# A helical minibinder against a Plectus sambesii CARD protein

Exposed hydrophobic side chains lie among lysines, arginines and acidic residues at this site, so a binder has to cover the nonpolar surface while accommodating the charges around it. The target was a CARD domain-containing protein from Plectus sambesii, and the binder was a 63-residue minibinder that met it with two helices. All structures were computed, and every outcome was an estimate from the modelled interface, not a measurement.

Target sequence: MEALQRKAIENCTQYIVEDMGDVMELFPMLISLGYLTNYTSEVIKAEKLSYDKTKKLLEILVTIHKEDAFHRFIEILIKANKTHIASKLNDEYGKLGGEKLVDINATVKALSRISWSHEKPTYVLLEANKKQAETSENASNLKSL

Starting binder: SALAELKEFIKEEGDHASKEAAEVQAEIRELKAAGDDSEEVRELIAELKALRRILSLYADFNN

The predicted pose of the binder on its target:
Amino acid sequence: MEALQRKAIENCTQYIVEDMGDVMELFPMLISLGYLTNYTSEVIKAEKLSYDKTKKLLEILVTIHKEDAFHRFIEILIKANKTHIASKLNDEYGKLGGEKLVDINATVKALSRISWSHEKPTYVLLEANKKQAETSENASNLKSL
Amino acid sequence: SALAELKEFIKEEGDHASKEAAEVQAEIRELKAAGDDSEEVRELIAELKALRRILSLYADFNN
């Protein structure tokens, strides 16, 4: 990441670690994009507290030199229903003089168009998360009314 | 596996995003042809740009 992008993440770290919840929800997307490896994923999982897992993730992310990683992270946050965190990061980057801002509202609208007609998105995410939480093996609870 | 299922889901969402992008682009063309140069047209253009970014994200995800 570039210096302003790193600074934006560093300035927002306290806000992010308090509001992220289970950061492991992001791992499938982050691994698939090559932002996390199996090794760095295990380093994050080794932290005991969710706060410390999130902090470790942010420390790893700021070291990534892949193009567009900061903007992709914001988009991933929006896709994961963390729009308040995505907005905070985007606003901080803009305050620091960043020029390539994510259009948060347009991105939310775009994701709503493509996700609204799919029942499968929630279903797939719930199955991935249930491997760990194990709320129910009954798959009948996903129908909308 | 959960990762394979997520990749299949993202591929299906990408196909939807391509259809939605084509529909939004067609709507912009119709409004412009009717002489509409409103804020609504500008919002649709911004949304189309965001759809194209999501398509790019999904293409990278499935590499």

Each design was made from, and compared with, the working design, meaning the best one so far.

## The hydrophobic centre and charged rim

Design 1 combined A17L and L57Y, and predicted affinity fell sharply. The larger side chains kept their partners, target I114 for position 17 and target L33 and R72 for position 57. However, the salt bridges from binder E13 to target K79 and binder R53 to target D68 disappeared. Extra bulk at either position may have disturbed the fit.

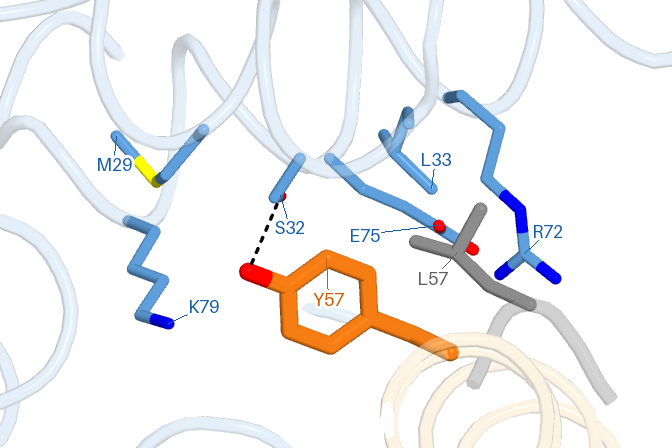
L57Y beside target L33 and R72, with the old side chain gray, the new one orange and target residues blue. In every panel, a dashed line is a polar contact in that particular model; the text follows the consensus of the predictions, so the two can differ.

Design 2, H16Y, left predicted affinity essentially unchanged. The histidine had only grazed target I114, S117 and H118. Tyrosine rested more fully against I114, but that contact brought no evident benefit and was not kept.

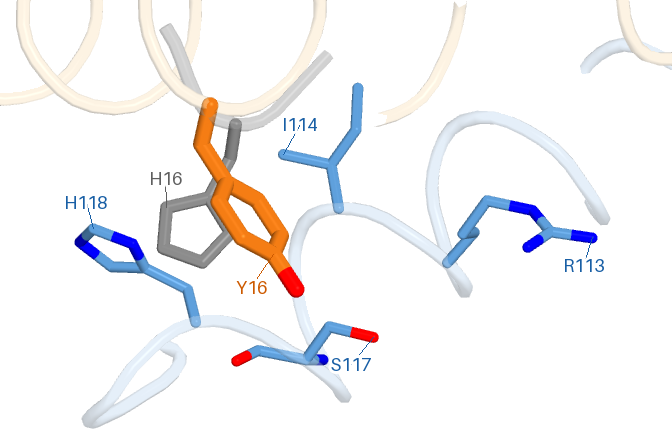
H16Y with target I114, S117 and H118.

With L3F and R53K, design 3 underperformed in silico. Binder L3 had brushed target P28 and S32, whereas phenylalanine found no lasting partner. Binder R53 had formed salt bridges to target D68 and E75; lysine kept D68 and leaned on target H71 but lost E75. Arginine's broad guanidinium group may span these acids better, although L3F could also have contributed.

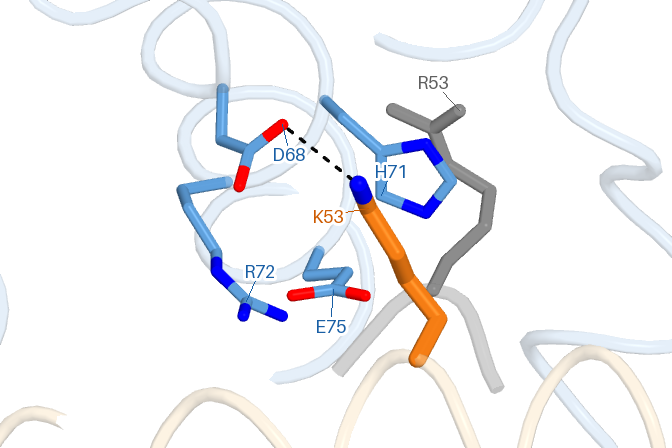
R53K among target D68, H71, R72 and E75.

E12V, in design 4, performed about as well in silico as the working design and was set aside. Valine gave up the glutamate's salt bridge to target K120 and made no persistent contact, suggesting that this ion pair contributed little.

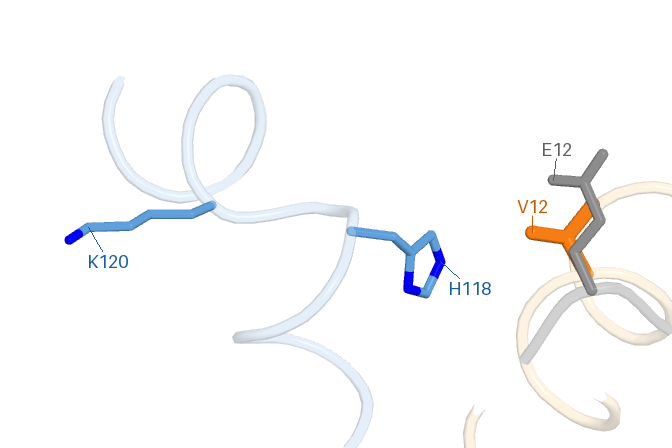
E12V near target H118 and K120.

Design 5 carried E8Q and E47A and underperformed badly in silico. No reliable binding arrangement emerged. Binder E8 had paired with target K120, while binder E47 had lain against target K109 and R113, forming a salt bridge with the latter. Removing acids opposite a basic surface plausibly weakened the attraction, but the two effects could not be separated.

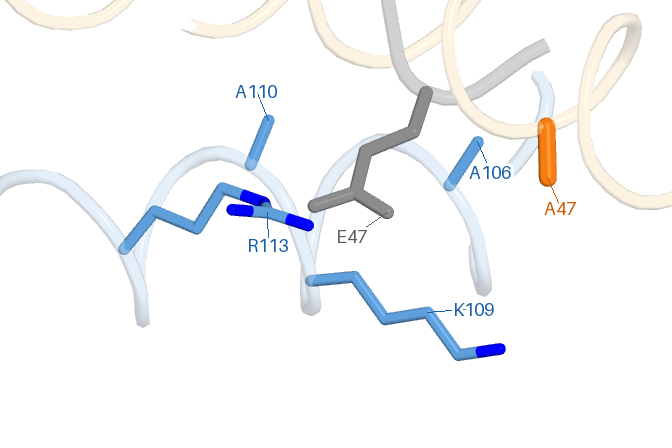
E47A laid onto the earlier design's pose, with target K109 and R113.

## The patch beside the binder's termini

Predicted affinity fell with L3V alone in design 6. The shorter valine lost leucine's light contact with target P28 and S32, and the binder shifted, breaking the links from its E13 and Y58 to target K79. The local contacts did not explain why so peripheral a mutation moved the binder.

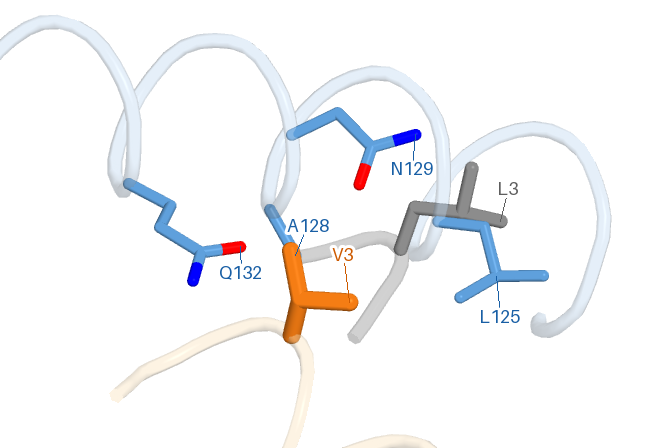
L3V, with the old binder laid onto the new pose, near target L125, A128, N129 and Q132.

Design 7, F61N, also underperformed in silico. Phenylalanine had covered target M29 and S32, whereas asparagine offered a hydrogen bond to S32. The binder moved, and its A17 came away from target I114. A polar contact was apparently a poor substitute for nonpolar coverage here.

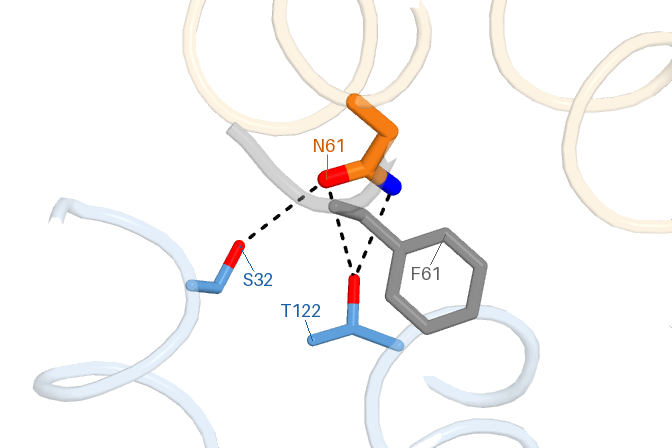
F61N, with the old binder laid onto the new pose, near target S32 and T122.

## Along the faces of the two helices

E20K and L57H together lowered predicted affinity in design 8. Lysine still lay against target R113 and I114, but could not replace glutamate's salt bridge to R113. The more polar histidine stayed on target L33 and R72, while binder Y58 lost its hold on target K79. Either the charge reversal or the added polarity could have been responsible.

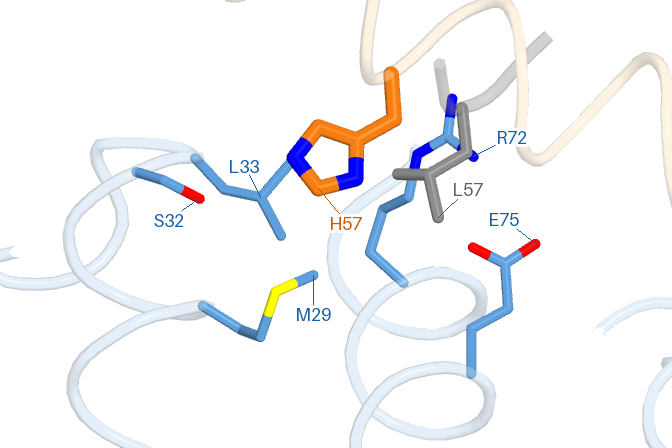
L57H beside target L33, R72 and E75.

Design 9 introduced A50S, and predicted affinity dropped steeply. Both alanine and serine sat against target A106, so the contacts did not account for the loss. One possibility is that the hydroxyl was shielded from water without gaining a hydrogen-bond partner.

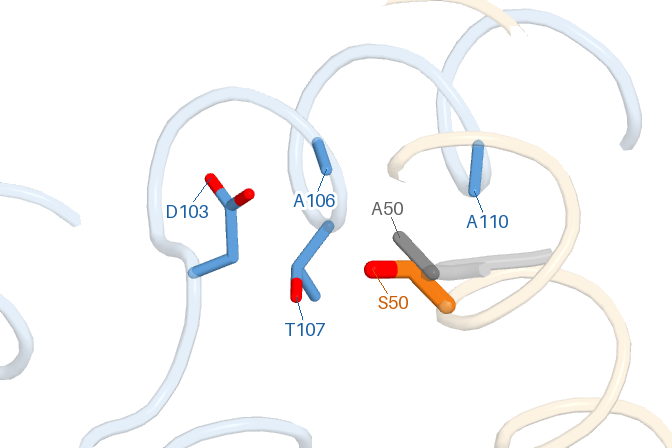
A50S facing target D103, A106, T107 and A110.

Design 10, F9Q, outperformed the working design in silico and replaced it. Phenylalanine had rested on target K120 and V124, while glutamine only skimmed target K79. Elsewhere, binder L6 gained contact with target M29. Removing the ring may have let helix 1 settle differently, since glutamine itself did little directly.

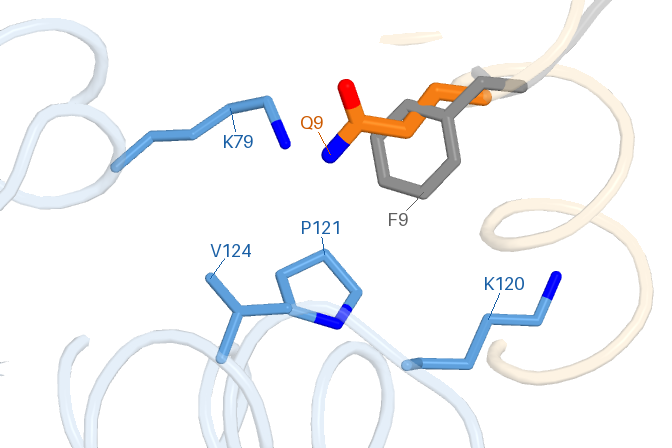
F9Q with target K79, K120, P121 and V124.

L51A made design 11 underperform by a wide margin in silico. Leucine had pressed against target A110, but alanine scarcely reached A110 or I114. The binder slid, pulling its L6 off target P28 and M29 and its E13 off target K79. The leucine's bulk probably helped to seat the whole interface.

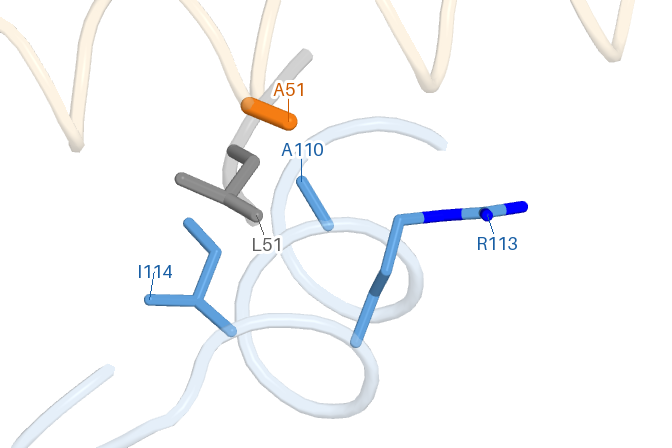
L51A opposite target A110, R113 and I114.

Design 12 paired L44F with L57D, and predicted affinity fell drastically. The complex no longer had a dependable arrangement. Binder L44 had only brushed target R113, while binder L57 had lain on target L33 and R72. Placing a carboxylate against L33 was a plausible cause, even with an arginine nearby, but L44F was not tested separately.

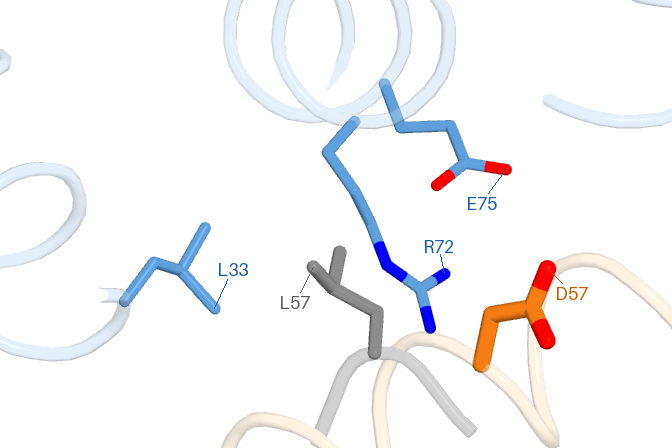
L57D laid onto the earlier design's pose, with target L33, R72 and E75.

In design 13, I10L made no appreciable difference to predicted affinity. Both isomers made only glancing contact with target K79. Packing of binder L6 on target M29 and binder Y58 on K79 lapsed without an evident penalty, and the working design kept isoleucine.

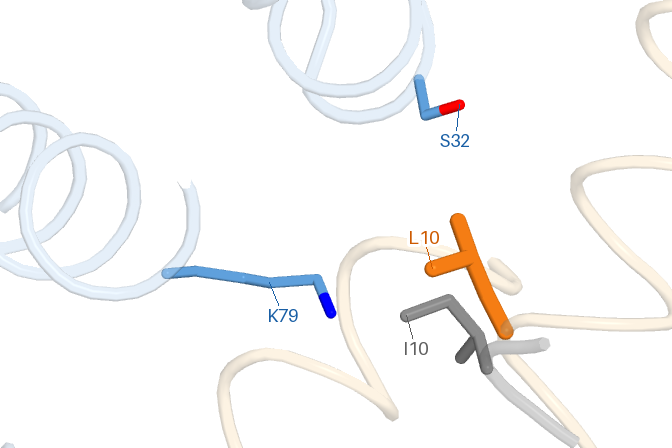
I10L near target S32 and K79.

Design 14, R53D, underperformed severely in silico. Aspartate retained the backbone hydrogen bond to target R72, but lost the salt bridges to target D68 and E75 and put a negative charge beside E75. The binder shifted as well. Pairing with these acids apparently mattered more than relieving the arginine's repulsion from target R72.

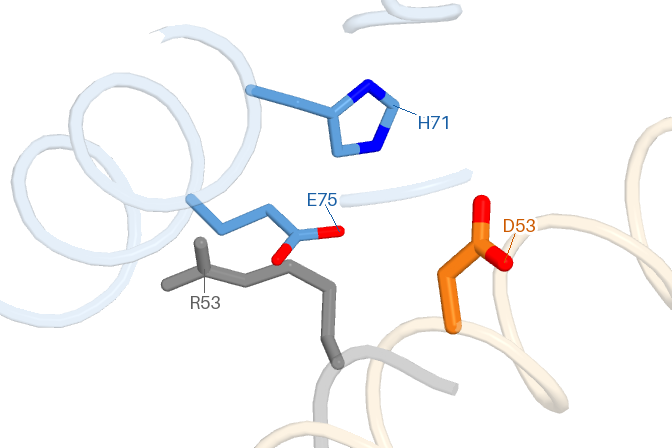
R53D, with the old binder laid onto the new pose, near target H71 and E75.

## The terminal patch and the rest of helix 1

Design 15 combined L3V and F61I, and predicted affinity rose, making it the working design alongside the inherited F9Q. Binder L3 by then rested on target P28, and valine preserved that contact. Isoleucine kept phenylalanine's contacts with target S32 and L33 but not M29. Smaller hydrophobic side chains may have fitted this patch better together. Because L3V alone had underperformed in the starting binder, its effect may depend on F9Q or F61I, and neither new mutation could be credited alone.

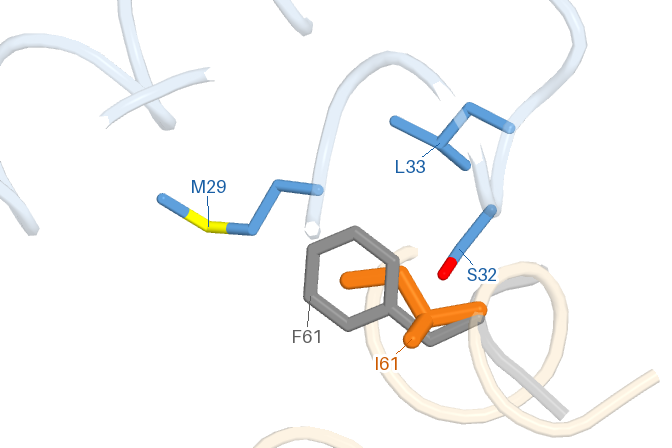
F61I, with the old binder laid onto the new pose, near target M29, S32 and L33.

With E20D and A22G, design 16 showed a large fall in predicted affinity. Aspartate lost glutamate's packing and salt bridge with target R113, and position 22 had no stable target contact before or after. The binder moved, breaking the hydrogen bond from its Y58 to target K79. The shorter acid may have lacked reach, and glycine may have loosened helix 1.

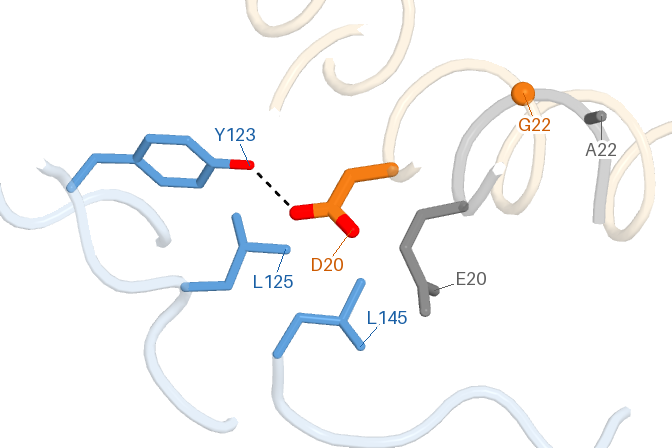
E20D and A22G, with the old binder laid onto the new pose, near target Y123, L125 and L145.

Design 17, E30R, was roughly level with the working design in silico and was not adopted. Neither side chain engaged the target, which probably explains why the charge reversal was tolerated.

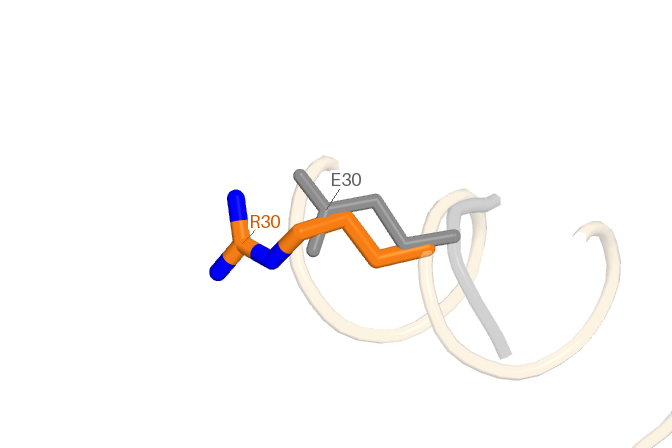
E30R, with no target residue close enough to be drawn.

## The interface as a whole

Design 15 was the best overall. It carried L3V, F9Q and F61I, far outperformed the starting binder in silico, and had a confidently predicted interface, in which binder Q9 lay against target H118.

Final binder: SAVAELKEQIKEEGDHASKEAAEVQAEIRELKAAGDDSEEVRELIAELKALRRILSLYADINN

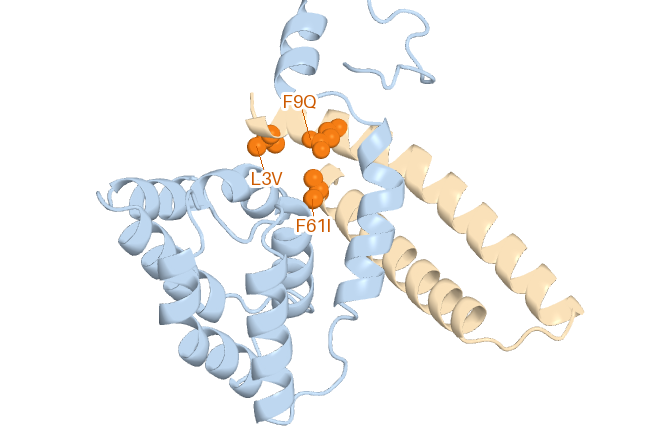
The final complex, with the target pale blue, the binder pale orange and side chains that differ from the start as orange spheres.

The predictions favored a closely fitted nonpolar face, with binder A50 against target A106 and binder L51 against target A110 and I114. Binder A17, I54 and L57 extended this face over target I114, L111 and L33, though none was mutated alone. Aliphatic residues at binder positions 3, 6 and 61 covered the patch from target P28 to L33, and glutamine was preferred to phenylalanine at position 9.

Around that face, the predictions favored arginine at binder position 53 for target D68 and E75 and, on evidence from paired mutations, glutamates at positions 20 and 47 for target R113. Binder E13 and Y58 held target K79, and binder S56 and D60 held target R72. Positions 10, 12, 16 and 30 tolerated the substitutions tried. The changes to avoid, by these predictions, were serine at position 50, alanine at 51, an acid at 53 and asparagine at 61, and less certainly a bulkier or more polar residue at 57.